# Antibody Fv designs against a Hydrogenophaga carboxypeptidase regulatory-like domain-containing protein

Target sequence: MPPFLSRPAARWAPVLLTGALAWPGLSSAHSLLLVCQPAADNMVQCKGEFSDGSDAAGMAVSVKAYDERVLAKGTLGGDSTWRFHPPEGEYFVRLEDGGEHSVEVDHTDVKP

Starting Fv, numbered sequentially along each chain: VH: QITLKESGPTLVKPTQTLTLTCTVSGFSLTKYDVHWIRQPPGKALEWLGVIYKTGATDYNAAFMSRLTITKDNSKNQVVLTMNNMDPVDTATYYCARDEEFNSDDSYWGQGTLVTVSS VL: DIQMTQSPSSLSASVGDRVTITCKASQDVGQFVAWYQQKPGKAPKLLIYDGSKRATGVPDRFSGSGYGTDFTFTISSLQPEDIATYFCQQDLMAPYTFGQGTKLEIK

This is the structural model for those sequences.
Amino acid sequence: MPPFLSRPAARWAPVLLTGALAWPGLSSAHSLLLVCQPAADNMVQCKGEFSDGSDAAGMAVSVKAYDERVLAKGTLGGDSTWRFHPPEGEYFVRLEDGGEHSVEVDHTDVKP
Amino acid sequence: QITLKESGPTLVKPTQTLTLTCTVSGFSLTKYDVHWIRQPPGKALEWLGVIYKTGATDYNAAFMSRLTITKDNSKNQVVLTMNNMDPVDTATYYCARDEEFNSDDSYWGQGTLVTVSS
Amino acid sequence: DIQMTQSPSSLSASVGDRVTITCKASQDVGQFVAWYQQKPGKAPKLLIYDGSKRATGVPDRFSGSGYGTDFTFTISSLQPEDIATYFCQQDLMAPYTFGQGTKLEIK
């Protein structure tokens, strides 16, 4: 019987999933995931999702200088992606839900 | 208890330089950005600029030739300097804190009316 | 600069009425619109951010909706203490621009 290691893993590998509620509330533990890659026309395309595979469409995303100046802002589209023209110099991309969840990708981690 | 308070002259003559001080309490200027906004009487609010927690600044291009925002983190002070004042610059001037972690709270000073008149 | 065009410039309504104010951005701002309440002689108070999220302590009769260029602010049942001027603001890019305001009066 072949090993199951050849199946596509769930998006971004398993993460710790916790339900915080002991009662009939929703039980969900997820963290934001963000991947940014070079795209056509000298752009960068970022895709966000939660570690449980749910989408992050509509979430706020920003490009910031290391001194925290806001260089660009946007919203993940229906496909959970967003494109921007990369600034010259150092930057990072931040995806956040307006609460306790955020994730950052440094410009040096923007890779095919 | 987070507070911001604007202080400085309430009357300035045309061509003079305005200096306003925003004194903050209840938070650190090393962790939060501070904005300056003004409101001419009976008109819309106008964003003037921001000093980021790092000390970097961005200005509204309409004002950037005569506007400087600085701060002293140890004195809890943010300073607005605007050169070459004109009667059209008559407005209530506000400082306001921005939330870094997308908090739903907005904190504004009470504002100070500055009249520019000869 | 992104222009925020607010409508109407003033309105009168009765206690209990549903009130709707609109704001149109001159270009796509995604969800990045805030709504403020300003009472005479006071600083603006944030009610709604990111198009639809209610700020802390804001009663649930206040709501916002919209995405892109067309935004709506609603008071579901007008109360006497809601007499104020209401402003929209785009928060997508500097300069962060405001609508001209809607003066709300109660009959």

All structures and binding effects here are computed estimates that only experiments could confirm.

## The heavy-chain loops and light-chain CDR-L1

In round 1, the predicted verdict on heavy-chain Asp58Leu was greatly reduced binding. Asp58, in CDR-H2, had only grazed target Arg69 and Val70, yet with leucine the antibody could not be placed reliably. A negative charge near the arginine may have mattered more than the light contact suggested. The starting design stayed.

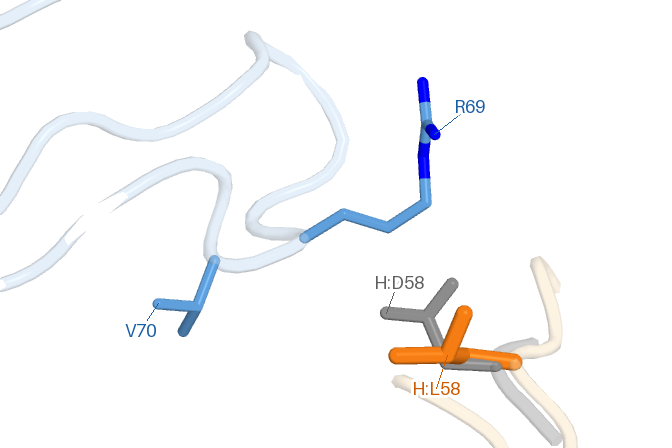
Heavy-chain Asp58Leu laid onto the earlier pose, with the old side chain gray, the new one orange, and target Arg69 and Val70 blue. These views use one predicted model apiece and draw its polar contacts as dashes; some don't hold up in repeat predictions, and the text doesn't count them.

Round 2 tested light-chain Gln31Lys, and predicted affinity was flat. Gln31, in CDR-L1, had brushed target Gly58 and Thr75. In a shifted pose, lysine hydrogen-bonded to that glycine's backbone and rested against the threonine. The closer contacts brought no evident benefit, and the mutation was dropped.

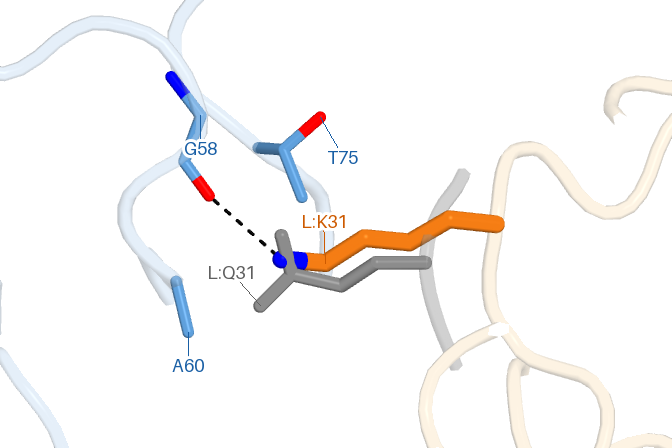
Light-chain Gln31Lys with target Gly58, Ala60 and Thr75.

Round 3 paired heavy-chain Asp58Trp and Asn102Gly: a far worse predicted binder. Asp58 had lain near target Arg69 and Val70, and Asn102, in CDR-H3, against target Gly98. No dependable pose emerged. Lost charge, added bulk or a looser loop could each have contributed, and neither mutation was kept.

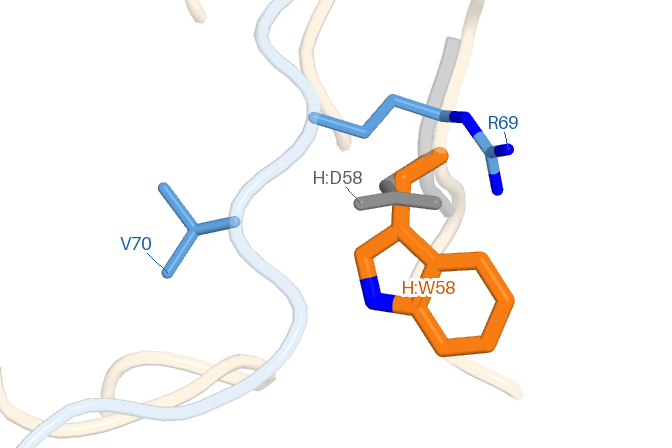
Heavy-chain Asp58Trp laid onto the earlier pose, beside target Arg69 and Val70.

In round 4, the binder bearing heavy-chain Tyr52Ser and Asn102Ser was predicted to fall far short of the starting design. Tyr52 had leaned on target Arg69 and hydrogen-bonded to the backbone of target Val70, while Asn102 had met target Gly98. The variant's pose was uncertain. Serine was probably too small to replace the ring, though the mutations were not separated, and both were discarded.

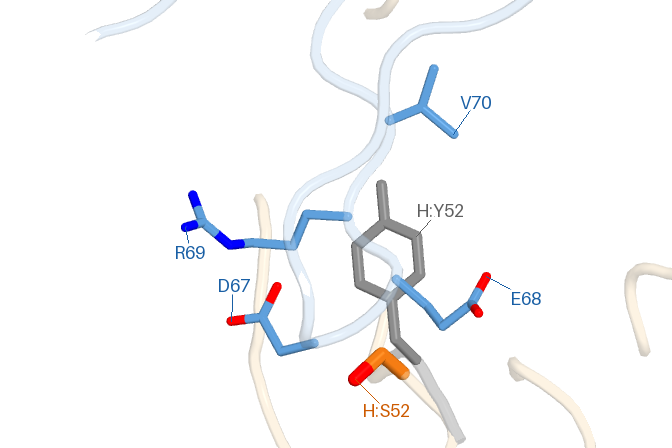
Heavy-chain Tyr52Ser laid onto the earlier pose, with target Asp67, Glu68, Arg69 and Val70.

The computed verdict on heavy-chain Glu100Gly, in round 5, was essentially unchanged binding. Glycine removed a negative charge close to target Glu68 and made no lasting contact itself. Light-chain Gln31 and Phe32 settled against target Thr75, but heavy-chain Tyr52 lost its hydrogen bond to target Val70. Gains and losses may have cancelled, and the glutamate stayed.

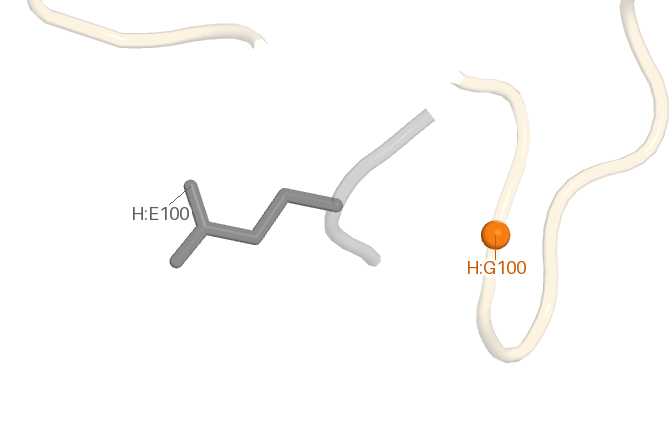
Heavy-chain Glu100Gly, with the old binder laid onto the new pose and no target residue near enough to draw.

Round 6 brought light-chain Phe32Met: a better predicted binder. Both side chains lay against target Lys73 and Gly74, but flexible methionine may have let the interface settle more comfortably. Heavy-chain Tyr52 gained packing against target Val70, and light-chain Tyr96 against target Lys73. Light-chain Leu92 traded its packing against that lysine for a backbone-to-backbone hydrogen bond. Light-chain Asp91 lost its backbone hydrogen bond to the same residue, and heavy-chain Asn102 left target Gly98. This became the best design so far.

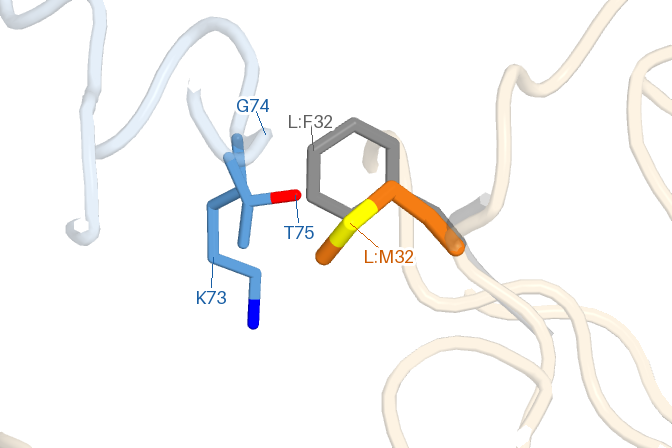
Light-chain Phe32Met with target Lys73, Gly74 and Thr75, the old binder laid onto the new pose.

## The aromatic positions of CDR-H2 and CDR-H3

In round 7, the binder bearing heavy-chain Tyr52Trp and Thr54Ser was predicted to outperform the best design so far. Tryptophan still covered target Arg69 and Val70, and its broader ring may have outweighed the loss of tyrosine's hydrogen bond. Serine preserved threonine's hydrogen bond to the target Asp67 backbone and its contact with target Glu68, although heavy-chain positions 54 and 56 stopped packing against Asp67. Both mutations were carried forward.

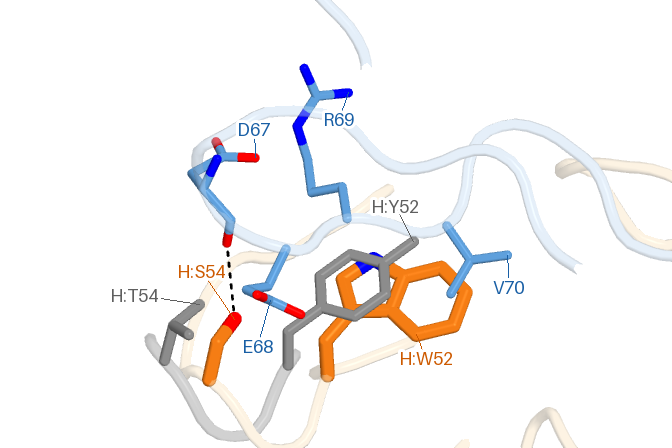
Heavy-chain Tyr52Trp and Thr54Ser with target Asp67, Glu68, Arg69 and Val70.

Round 8 tested heavy-chain Trp52Gln, and predicted affinity went sharply down. Without the ring against target Arg69 and Val70, no trustworthy pose was found. Glutamine presumably lacked the flat surface that suits an arginine and a neighbouring valine. Tryptophan stayed.

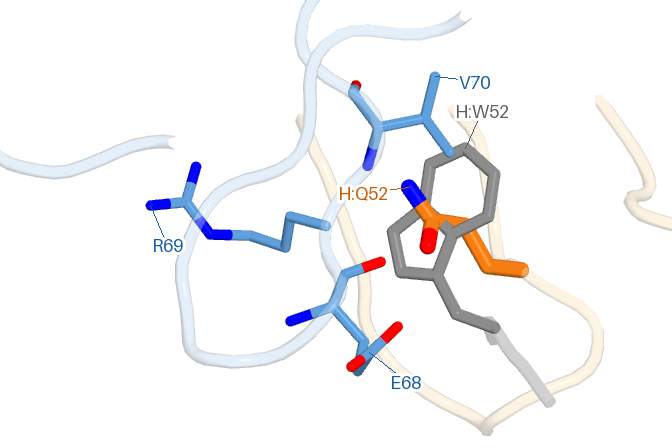
Heavy-chain Trp52Gln with target Glu68, Arg69 and Val70.

In round 9, the modelled verdict on heavy-chain Trp52Tyr with Phe101Trp was reduced binding. Tyrosine regained its hydrogen bond to target Val70, while position 101 went from touching target Glu96 and Gly98 to touching target Ala60, Asp97 and Gly98. Heavy-chain Asp58 lost a salt bridge to target Arg69, light-chain Gln31 lost a hydrogen bond to target Thr75, and heavy-chain Lys53 neared the like-charged target Arg94. Gains such as a hydrogen bond from light-chain Lys53 to target Gly58 apparently did not compensate. Neither mutation was kept.

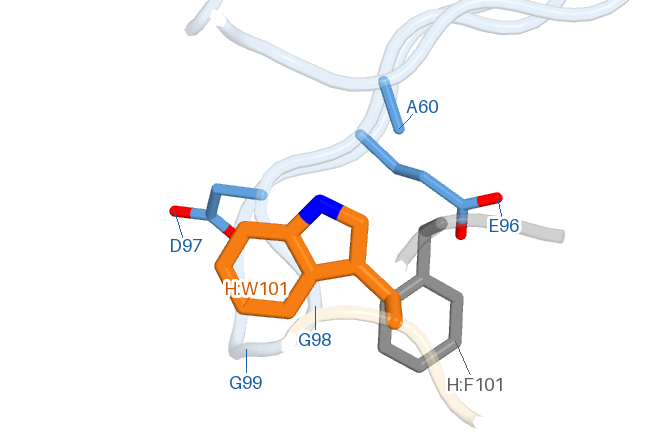
Heavy-chain Phe101Trp with target Ala60, Glu96, Asp97, Gly98 and Gly99.

Round 10 tested heavy-chain Phe101Trp alone, and predicted affinity held level. Tryptophan lay against target Glu96 and Gly98 as phenylalanine had, suggesting that either ring fitted and that the previous loss came from position 52. Phenylalanine was retained.

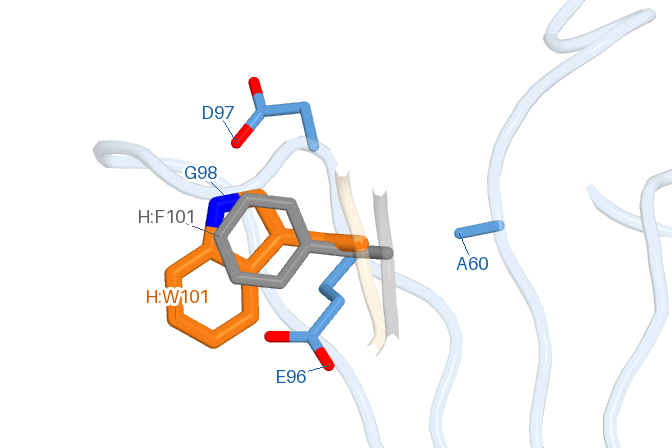
Heavy-chain Phe101Trp with target Ala60, Glu96, Asp97 and Gly98.

Round 11 isolated heavy-chain Trp52Tyr: a worse predicted binder. Tyrosine still touched target Arg69 and Val70 and restored the hydrogen bond, but the pose shifted and heavy-chain Ser54 lost contact with target Glu68. Ring area therefore seemed more valuable than that bond, and tryptophan remained.

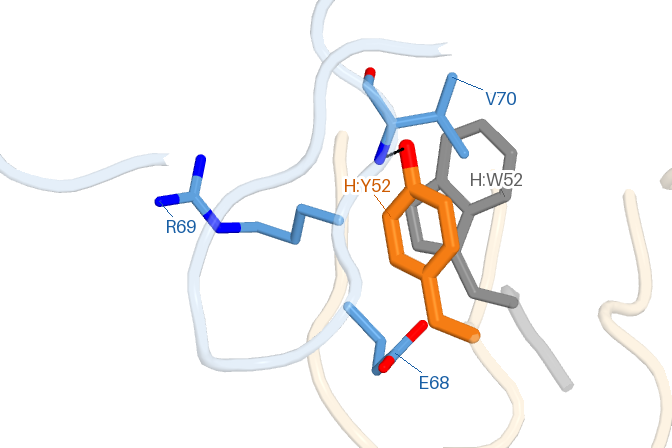
Heavy-chain Trp52Tyr with target Glu68, Arg69 and Val70.

## The light chain around target Lys73

In round 12, the binder bearing light-chain Leu92His outperformed the best design so far in predicted binding. Histidine, in CDR-L3, kept leucine's backbone-to-backbone hydrogen bond with target Lys73 and also bonded to that backbone through its side chain, which leucine cannot do. This probably secured the target strand more firmly. The mutation was carried forward.

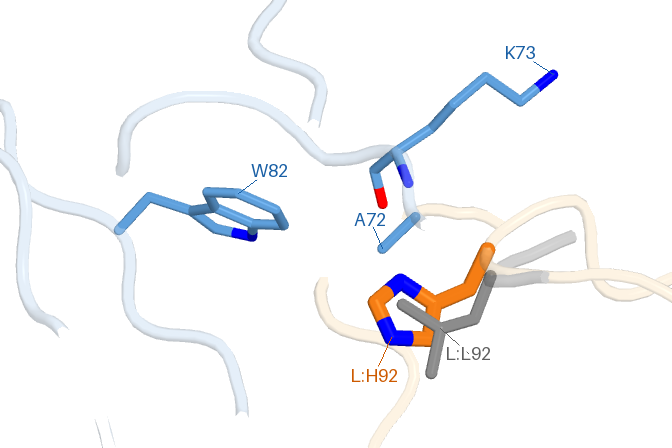
Light-chain Leu92His with target Ala72, Lys73 and Trp82.

The predicted verdict on light-chain Asp91Gln, in round 13, was little change in binding. The salt bridge to target Lys73 became a glancing contact, and light-chain Tyr96 also stopped packing there. These losses did not explain the result, though the bridge appeared dispensable. Aspartate stayed.

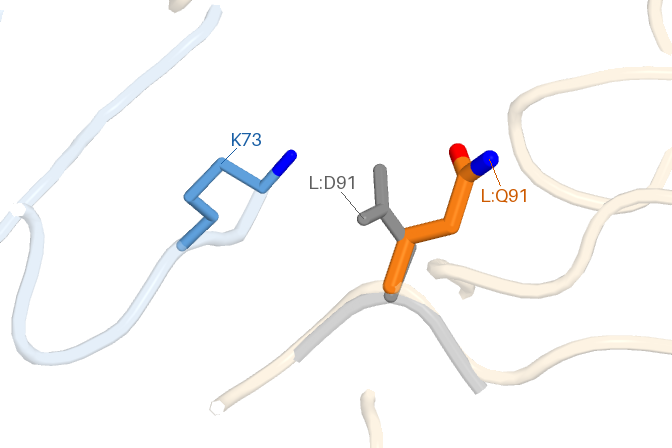
Light-chain Asp91Gln with target Lys73.

Round 14 tested light-chain Met32Phe, and predicted affinity dropped steeply. Phenylalanine met target Lys73 and Gly74 as methionine had, but the rigid ring may have displaced its neighbours. Heavy-chain Asp98 lost its salt bridge to target Lys73, while heavy-chain Ser54 and Phe101 left target Glu68 and Glu96, respectively. New heavy-chain contacts with target Ser62, Arg69 and Lys73 seemed insufficient to compensate, and methionine was retained.

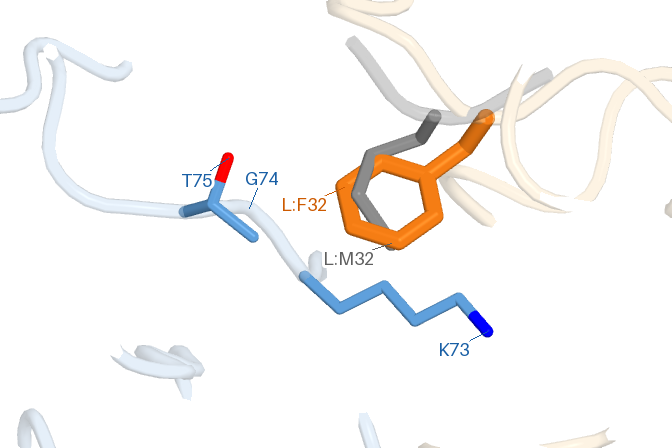
Light-chain Met32Phe with target Lys73, Gly74 and Thr75.

Round 15 brought light-chain Met93Phe: a worse predicted binder. Both residues rested against target Ala72, so the contacts offered no explanation, although a stiff ring may have fitted less well than a flexible chain. The mutation was dropped.

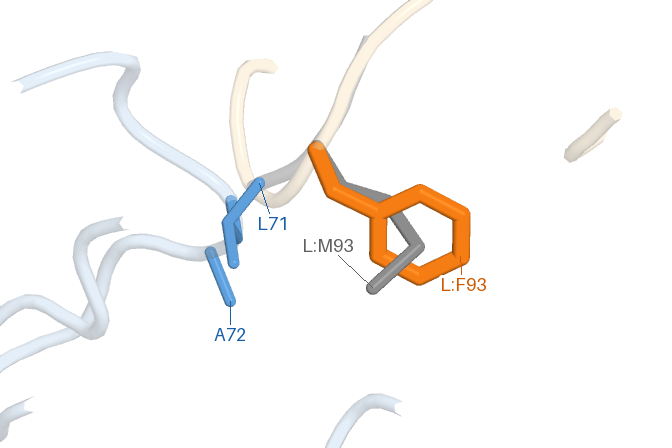
Light-chain Met93Phe with target Leu71 and Ala72.

## The whole interface

The best design overall came from round 12 and carried heavy-chain Tyr52Trp and Thr54Ser with light-chain Phe32Met and Leu92His. It was predicted to bind far better than the starting design, with a confidently modelled interface.

Final Fv: VH: QITLKESGPTLVKPTQTLTLTCTVSGFSLTKYDVHWIRQPPGKALEWLGVIWKSGATDYNAAFMSRLTITKDNSKNQVVLTMNNMDPVDTATYYCARDEEFNSDDSYWGQGTLVTVSS VL: DIQMTQSPSSLSASVGDRVTITCKASQDVGQMVAWYQQKPGKAPKLLIYDGSKRATGVPDRFSGSGYGTDFTFTISSLQPEDIATYFCQQDHMAPYTFGQGTKLEIK

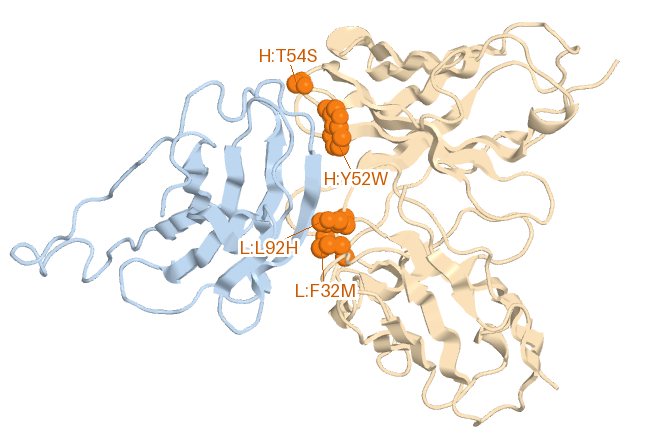
The final complex, with the target pale blue, the binder pale orange and the side chains that differ from the start as orange spheres.

The predictions favored a large aromatic residue at heavy-chain position 52 against target Arg69 and Val70, with tryptophan ahead of tyrosine and glutamine far behind. Nearby, heavy-chain Asp58 supplied a salt bridge to that arginine, and both variants lacking it fared badly. Serine or threonine at heavy-chain position 54 could bond to the target Asp67 backbone, though serine's own effect was never isolated. Heavy-chain position 101 accepted phenylalanine or tryptophan.

Along target Ala72, Lys73 and Gly74, the predictions favored flexible methionines at light-chain positions 32 and 93 and a hydrogen-bonding histidine at 92. Heavy-chain Asp98 and light-chain Asp91 paired with the lysine, although Asp91 tolerated glutamine. The choices to avoid, on these estimates, were phenylalanine at light-chain 32 or 93, a smaller polar residue at heavy-chain 52, and a hydrophobic replacement for heavy-chain Asp58.